The target was phosphohistidine phosphatase from Bacteroidota.

Target sequence: MKTLYIIRHAKSSWENPTMSDLDRPLNERGKRDAPRMGKRLKEKAIQPSVMISSPAKRAFGTAKRIAEVLGYPKEKIKKEKSLYHGDEVGMLSAVQDINDKHDVAILFGHNPGLTDFVNSLMDGEMDIDNVPTCGVVAFELNLEHWKDAAWGKGKMLFFDYPKSKED

Starting minibinder sequence: MTARERADAEILGVVREGNIFLVRVQDRVTGKTRVVAARIFRRDGELRIRVSSSVRNPELRARVLAAVERYLAQ

Predicted structure:
Amino acid sequence: MKTLYIIRHAKSSWENPTMSDLDRPLNERGKRDAPRMGKRLKEKAIQPSVMISSPAKRAFGTAKRIAEVLGYPKEKIKKEKSLYHGDEVGMLSAVQDINDKHDVAILFGHNPGLTDFVNSLMDGEMDIDNVPTCGVVAFELNLEHWKDAAWGKGKMLFFDYPKSKED
Amino acid sequence: MTARERADAEILGVVREGNIFLVRVQDRVTGKTRVVAARIFRRDGELRIRVSSSVRNPELRARVLAAVERYLAQ
């Protein structure tokens, strides 16, 4: 049994248009939303054994803030280039490469590939139009090895995002 | 268009895995192949097909969609 959480980075800033896309940081809303969603994960008693992020500053910044709330060491967050603007094929490959010692993983990435990946992983005929910034999609994978992850094999446990509740 | 994505790409085949269709596409200029996904889903009682956002050229998206529709019509 493997559990996978897929998180789109929180809102980013456009204040510095000369900054590279890779280095574009979270904005003030994103800095509030990331720990807010981390708190919701903590309330669900979610304890990841591995966190893997796109190297983009906005994704890693989201990961660090959620890690802090969950008590996960920031220095253990892994960076994975295939999550930086990856498509659903690249994201599946990243999941398949997770070490089997981990039973609970969180991945941080970007749209549109993240929304495509979520929909491709999900069993059944449901479709999510868009995973908003800092949105969380949780999957249960009934498999023993991460390399056996395949499209259409994910049972969605929940889909949550900052504006789903007025807090 | 450069070597990344072109409307004149060739559809080499379609394979179905549940609600996912794997479409092999070959760039006719470079010969380079890749696999793109499309998925069938239900909305408001109707079956619909969504081509992966990795296919950015609208003409190629339409050709991929048409290939999946032909597969389903068999």

Every structure here was predicted, and every binding outcome came from scoring those modelled interfaces rather than from measurement.

## F to A at position 41

The first mutant changed the binder's F to A at position 41, and predicted binding was reduced. From the third strand, F41 had rested against the target's D127. With alanine, the binder could not be placed reliably, perhaps because a methyl group offered too little surface to replace the ring.

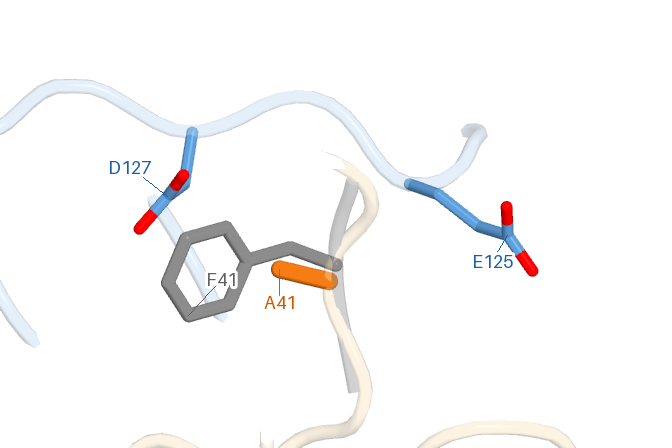
F to A at position 41, with the old side chain gray, the new one orange, and target residues E125 and D127 blue. In every panel, a dashed line is a polar contact in that particular model; some don't hold up in repeat predictions, and the text doesn't count them.

## I to V at position 20

Changing I to V at position 20 left predicted binding essentially unchanged. Either side chain on this second strand touched the target's S120 and W151, although the binder's R50 lost its salt bridge to target D129. Isoleucine stayed.

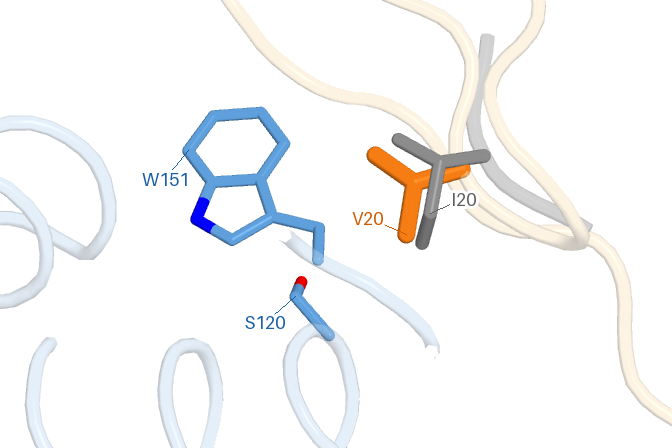
I to V at position 20, beside target residues S120 and W151.

## G to N at position 18

With G to N at position 18, the mutant was expected to be a far stronger binder. The loop glycine had made no lasting contact, whereas asparagine hydrogen-bonded to the backbone of target W151.

The binder also shifted. Its E17 met W151, its N19 traded the target backbone at G124 for that at M122 and G152, and its R50 let go of target D129. Better anchoring of the loop probably explained the gain, and this became the best design so far.

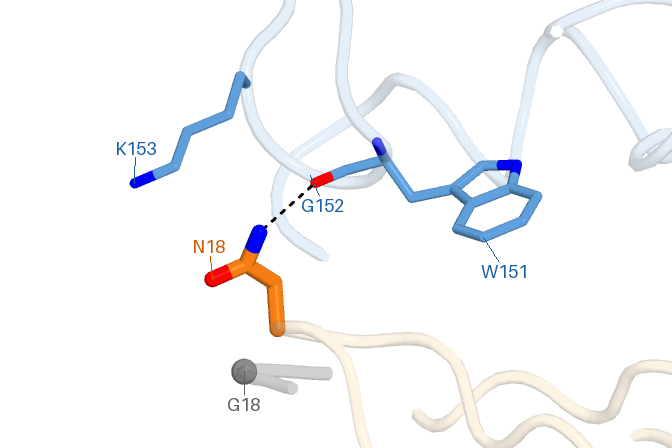
G to N at position 18, with target residues W151, G152 and K153.

## L to Y at position 22

Mutating L to Y at position 22 was predicted to diminish binding sharply. Leucine, on the second strand, had lain against the target's W151. Tyrosine gave no dependable model of the complex, possibly because its larger, hydroxyl-tipped ring fitted poorly there.

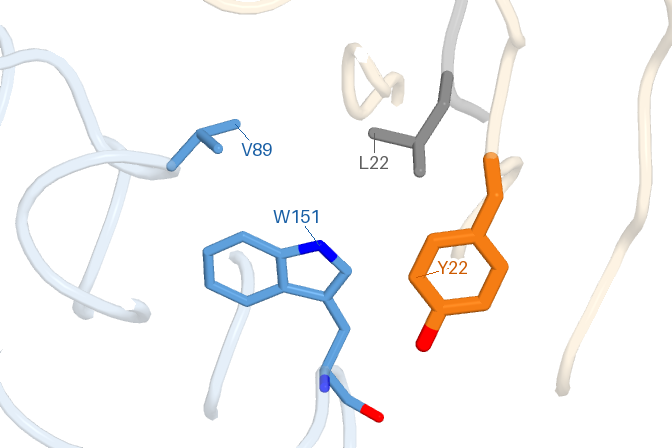
L to Y at position 22, near target residues V89 and W151.

## N to L at position 19

The mutation N to L at position 19 was expected to hurt badly. This loop asparagine had hydrogen-bonded to the target backbone at M122 and G152. Leucine's similarly sized side chain could form no such bonds, which may be why the binder's placement became uncertain.

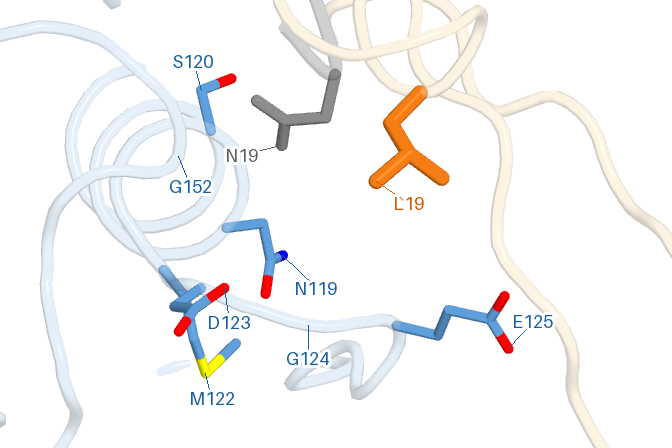
N to L at position 19, among target residues including M122, G124 and G152.

## R to E at position 42

Predicted binding was greatly reduced by R to E at position 42. On the third strand, R42 had shared a backbone hydrogen bond with target G124 while lying against target E125 in a salt bridge. No convincing arrangement emerged with glutamate, plausibly because it set one negative charge against another.

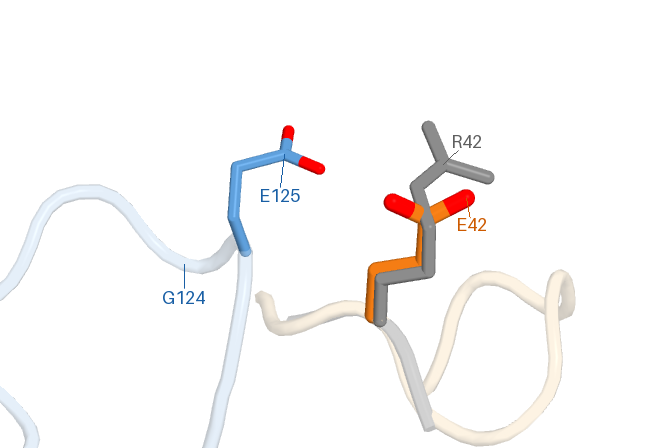
R to E at position 42, overlaid on the earlier design's pose, with target residues G124 and E125.

## S to R at position 52

The mutant with S to R at position 52 was far inferior by the score. The small loop serine had hydrogen-bonded to the target's E88. Arginine might have seemed a natural partner for that acid, but the complex could not be modelled with confidence, suggesting too little room for it.

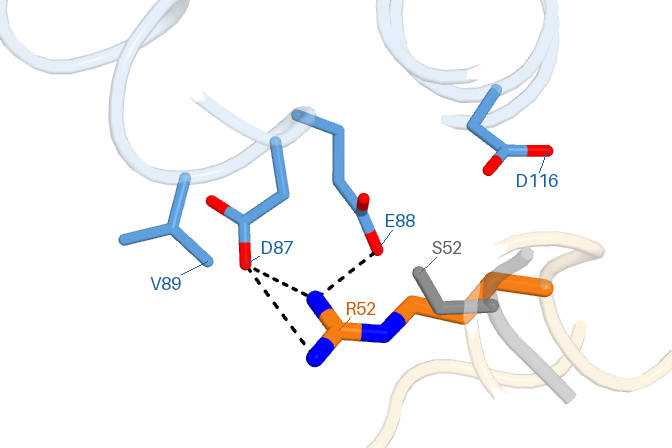
S to R at position 52, with target residues D87, E88, V89 and D116.

## N to Y at position 19

Changing N to Y at position 19 was expected to give a much weaker binder. Tyrosine leaned on target G124 and E125 in place of asparagine's hydrogen bonds to M122 and G152.

As the binder shifted, its R39 gained hydrogen bonds to the target backbone at N119 and M126 but lost a salt bridge to D116. Binder E17 and F41 also left target W151 and G124, respectively. As with leucine, bulk apparently could not replace the amide.

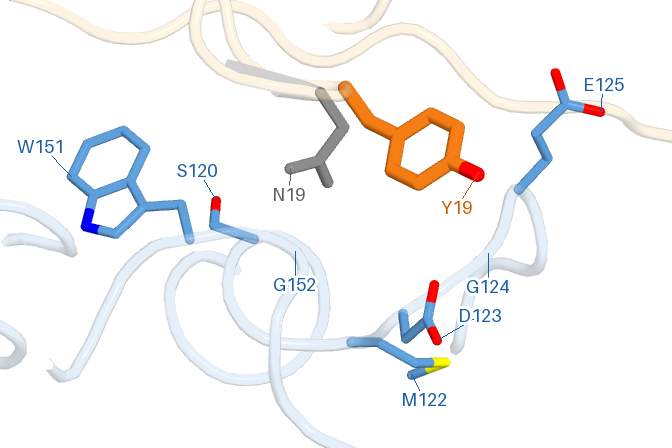
N to Y at position 19, with target residues including M122, G124, E125 and G152.

## F to Y at position 41

The mutation F to Y at position 41 was predicted to diminish binding severely. Phenylalanine had sat against the target's G124 and D127, and adding just a hydroxyl left no trustworthy placement. Together with the alanine result, this suggested a site suited to a ring without a polar tip.

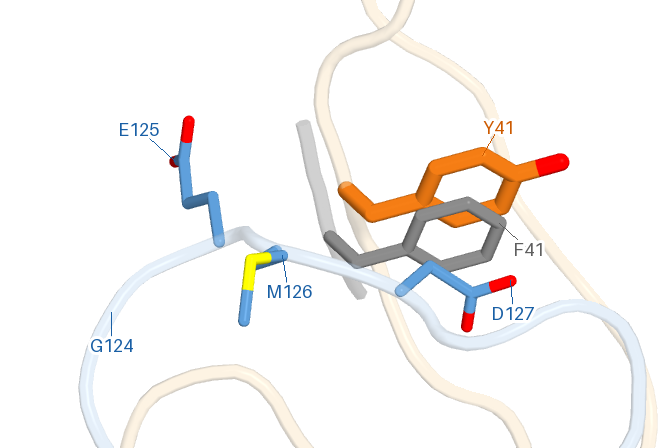
F to Y at position 41, alongside target residues G124 through D127.

## I to V at position 20, with N18

When I to V at position 20 was made in the binder carrying N18, predicted binding was improved. Valine touched target S120 and W151 just as isoleucine had, so the contacts did not explain the gain. The mutation had been neutral before, so its effect seemed to depend on its surroundings. V20 joined N18 in the best design so far.

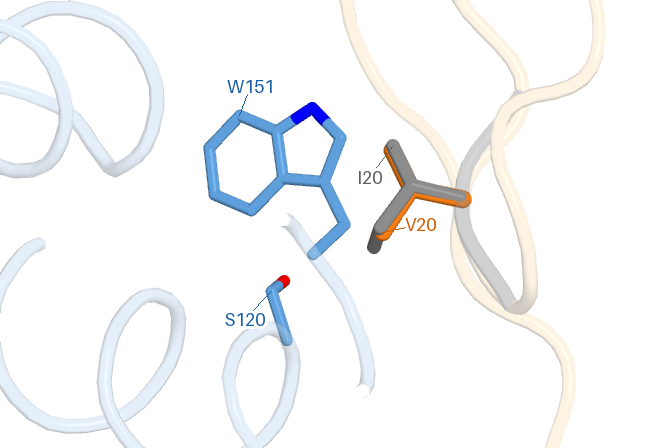
I to V at position 20, shown with target residues S120 and W151.

## F to Y at position 41, with V20

In that updated binder, F to Y at position 41 was again expected to hurt greatly. Tyrosine kept the contact with target D127 but lost G124. The binder's R42 moved its backbone hydrogen bond from target G124 to E125, and its R43 gained a salt bridge to D127. Meanwhile, binder N19 lost a hydrogen bond to target S120, and binder R39 its salt bridge to target D116. The hydroxyl seemed to unsettle the surrounding network.

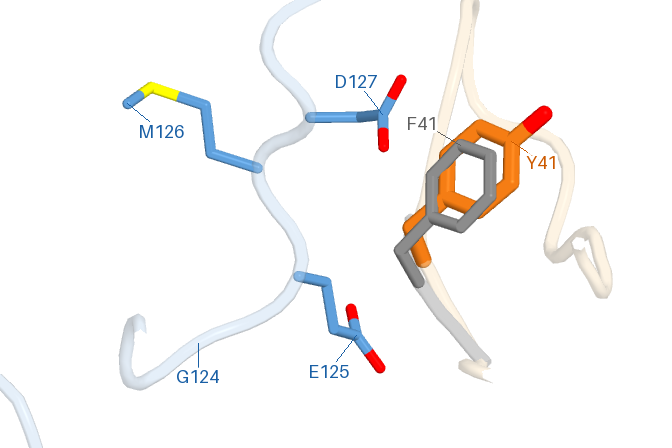
F to Y at position 41, with target residues G124, E125, M126 and D127.

## E to K at position 17

Swapping E to K at position 17 was predicted to boost binding. Either residue on this first strand lay against the target's W151, so the contacts offered no explanation. A positive charge may simply have suited the largely acidic site better. K17 was carried forward with N18 and V20.

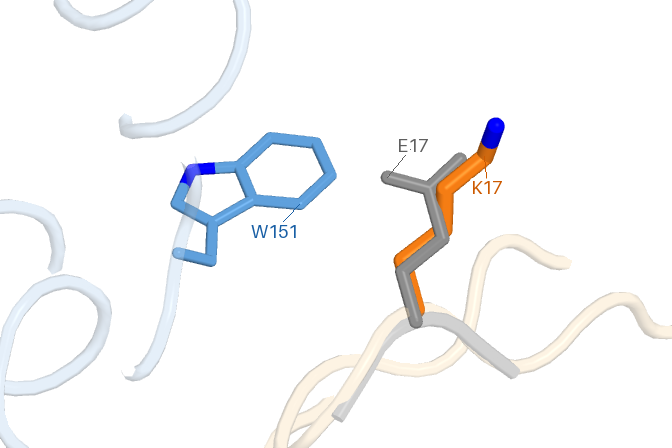
E to K at position 17, next to target residue W151.

## R to D at position 50

With R to D at position 50, predicted binding was steeply reduced. Arginine had reached from the fourth strand to form a salt bridge with target D127. Aspartate, shorter and negative, presumably repelled that partner, and no reliable complex emerged.

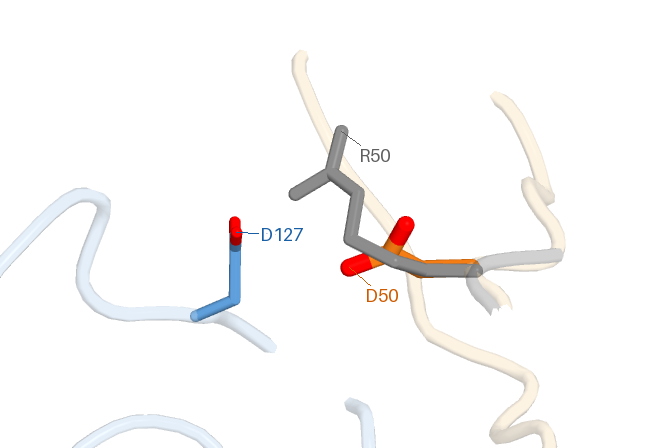
R to D at position 50, with target residue D127.

## R to K at position 39

Changing R to K at position 39 gave a mutant that was far inferior by the score. On the third strand, arginine had touched target N119 and formed salt bridges with D116 and D127. Lysine still touched N119 but exchanged those bridges for hydrogen bonds to the target backbone at N119 and M126.

Binder K17 also left target W151, and binder N19 traded target S120 and G152 for G124. New links from binder R42 and R50 to target E125 and D129, respectively, did not compensate. Arginine's broad, forked tip apparently mattered beyond its charge.

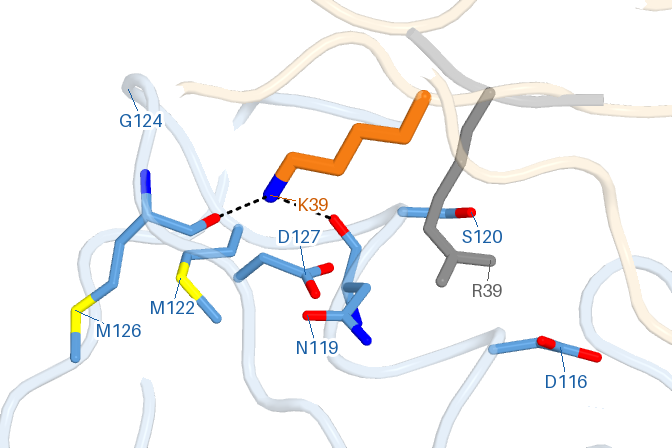
R to K at position 39, amid target residues including D116, N119, M126 and D127.

## R to N at position 43

The mutant carrying R to N at position 43 was expected to be a much weaker binder. This third-strand arginine had formed salt bridges with the target's D127 and D129. Asparagine left the binder's position in doubt, probably for lack of charge and reach.

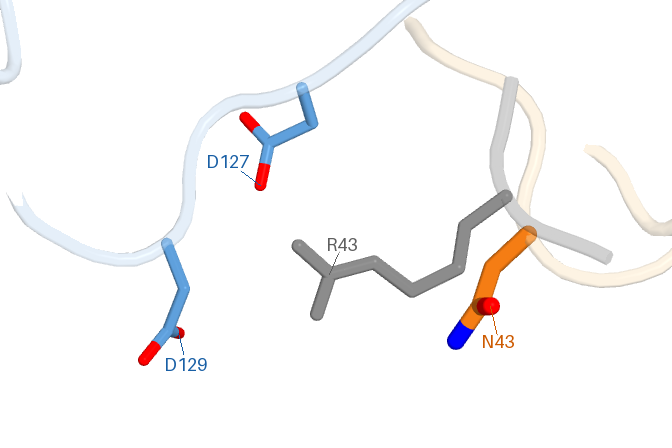
R to N at position 43, beside target residues D127 and D129.

## N to D at position 19

Mutating N to D at position 19 was predicted to diminish binding greatly. Asparagine had hydrogen-bonded to the target backbone at S120, M122 and G152, while aspartate yielded no credible placement. It kept the shape but could not donate hydrogen bonds, so, like leucine and tyrosine, it pointed to a need for a compact amide.

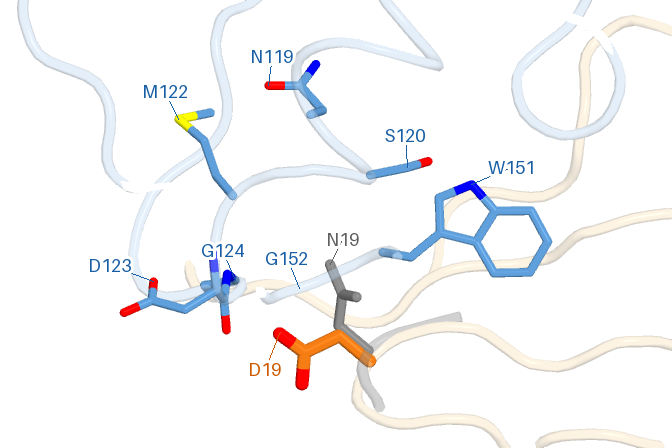
N to D at position 19, overlaid on the earlier design's pose, with target residues including S120, M122 and G152.

## The resulting design

The best design overall combined E to K at position 17, G to N at position 18 and I to V at position 20. Its interface was modelled confidently, and it was expected to be a far stronger binder than the start.

Final sequence: MTARERADAEILGVVRKNNVFLVRVQDRVTGKTRVVAARIFRRDGELRIRVSSSVRNPELRARVLAAVERYLAQ

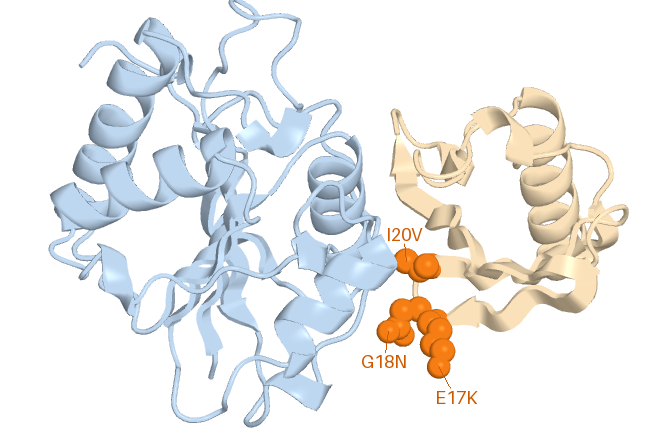
The whole final complex, with the target pale blue, the binder pale orange, and side chains that differ from the start as orange spheres.

Around the target's W151, the predictions favored binder asparagines at 18 and 19 to hydrogen-bond with the target backbone, lysine at 17, and modest hydrophobic side chains, V20 and L22. Along the target's acidic loop from E125 to D129, they favored binder arginines at 39, 42, 43 and 50, with phenylalanine at 41. Binder S52 and S53 supplied small polar partners for target E88 and D116, and binder A37 touched E88, although positions 37 and 53 were never varied.

The predictions argued against reversing or removing the arginines' charge, adding bulk at 22 or 52, and stripping the ring from 41. They also disfavored close substitutes where exact chemistry seemed to count: aspartate at 19, lysine at 39 and tyrosine at 41.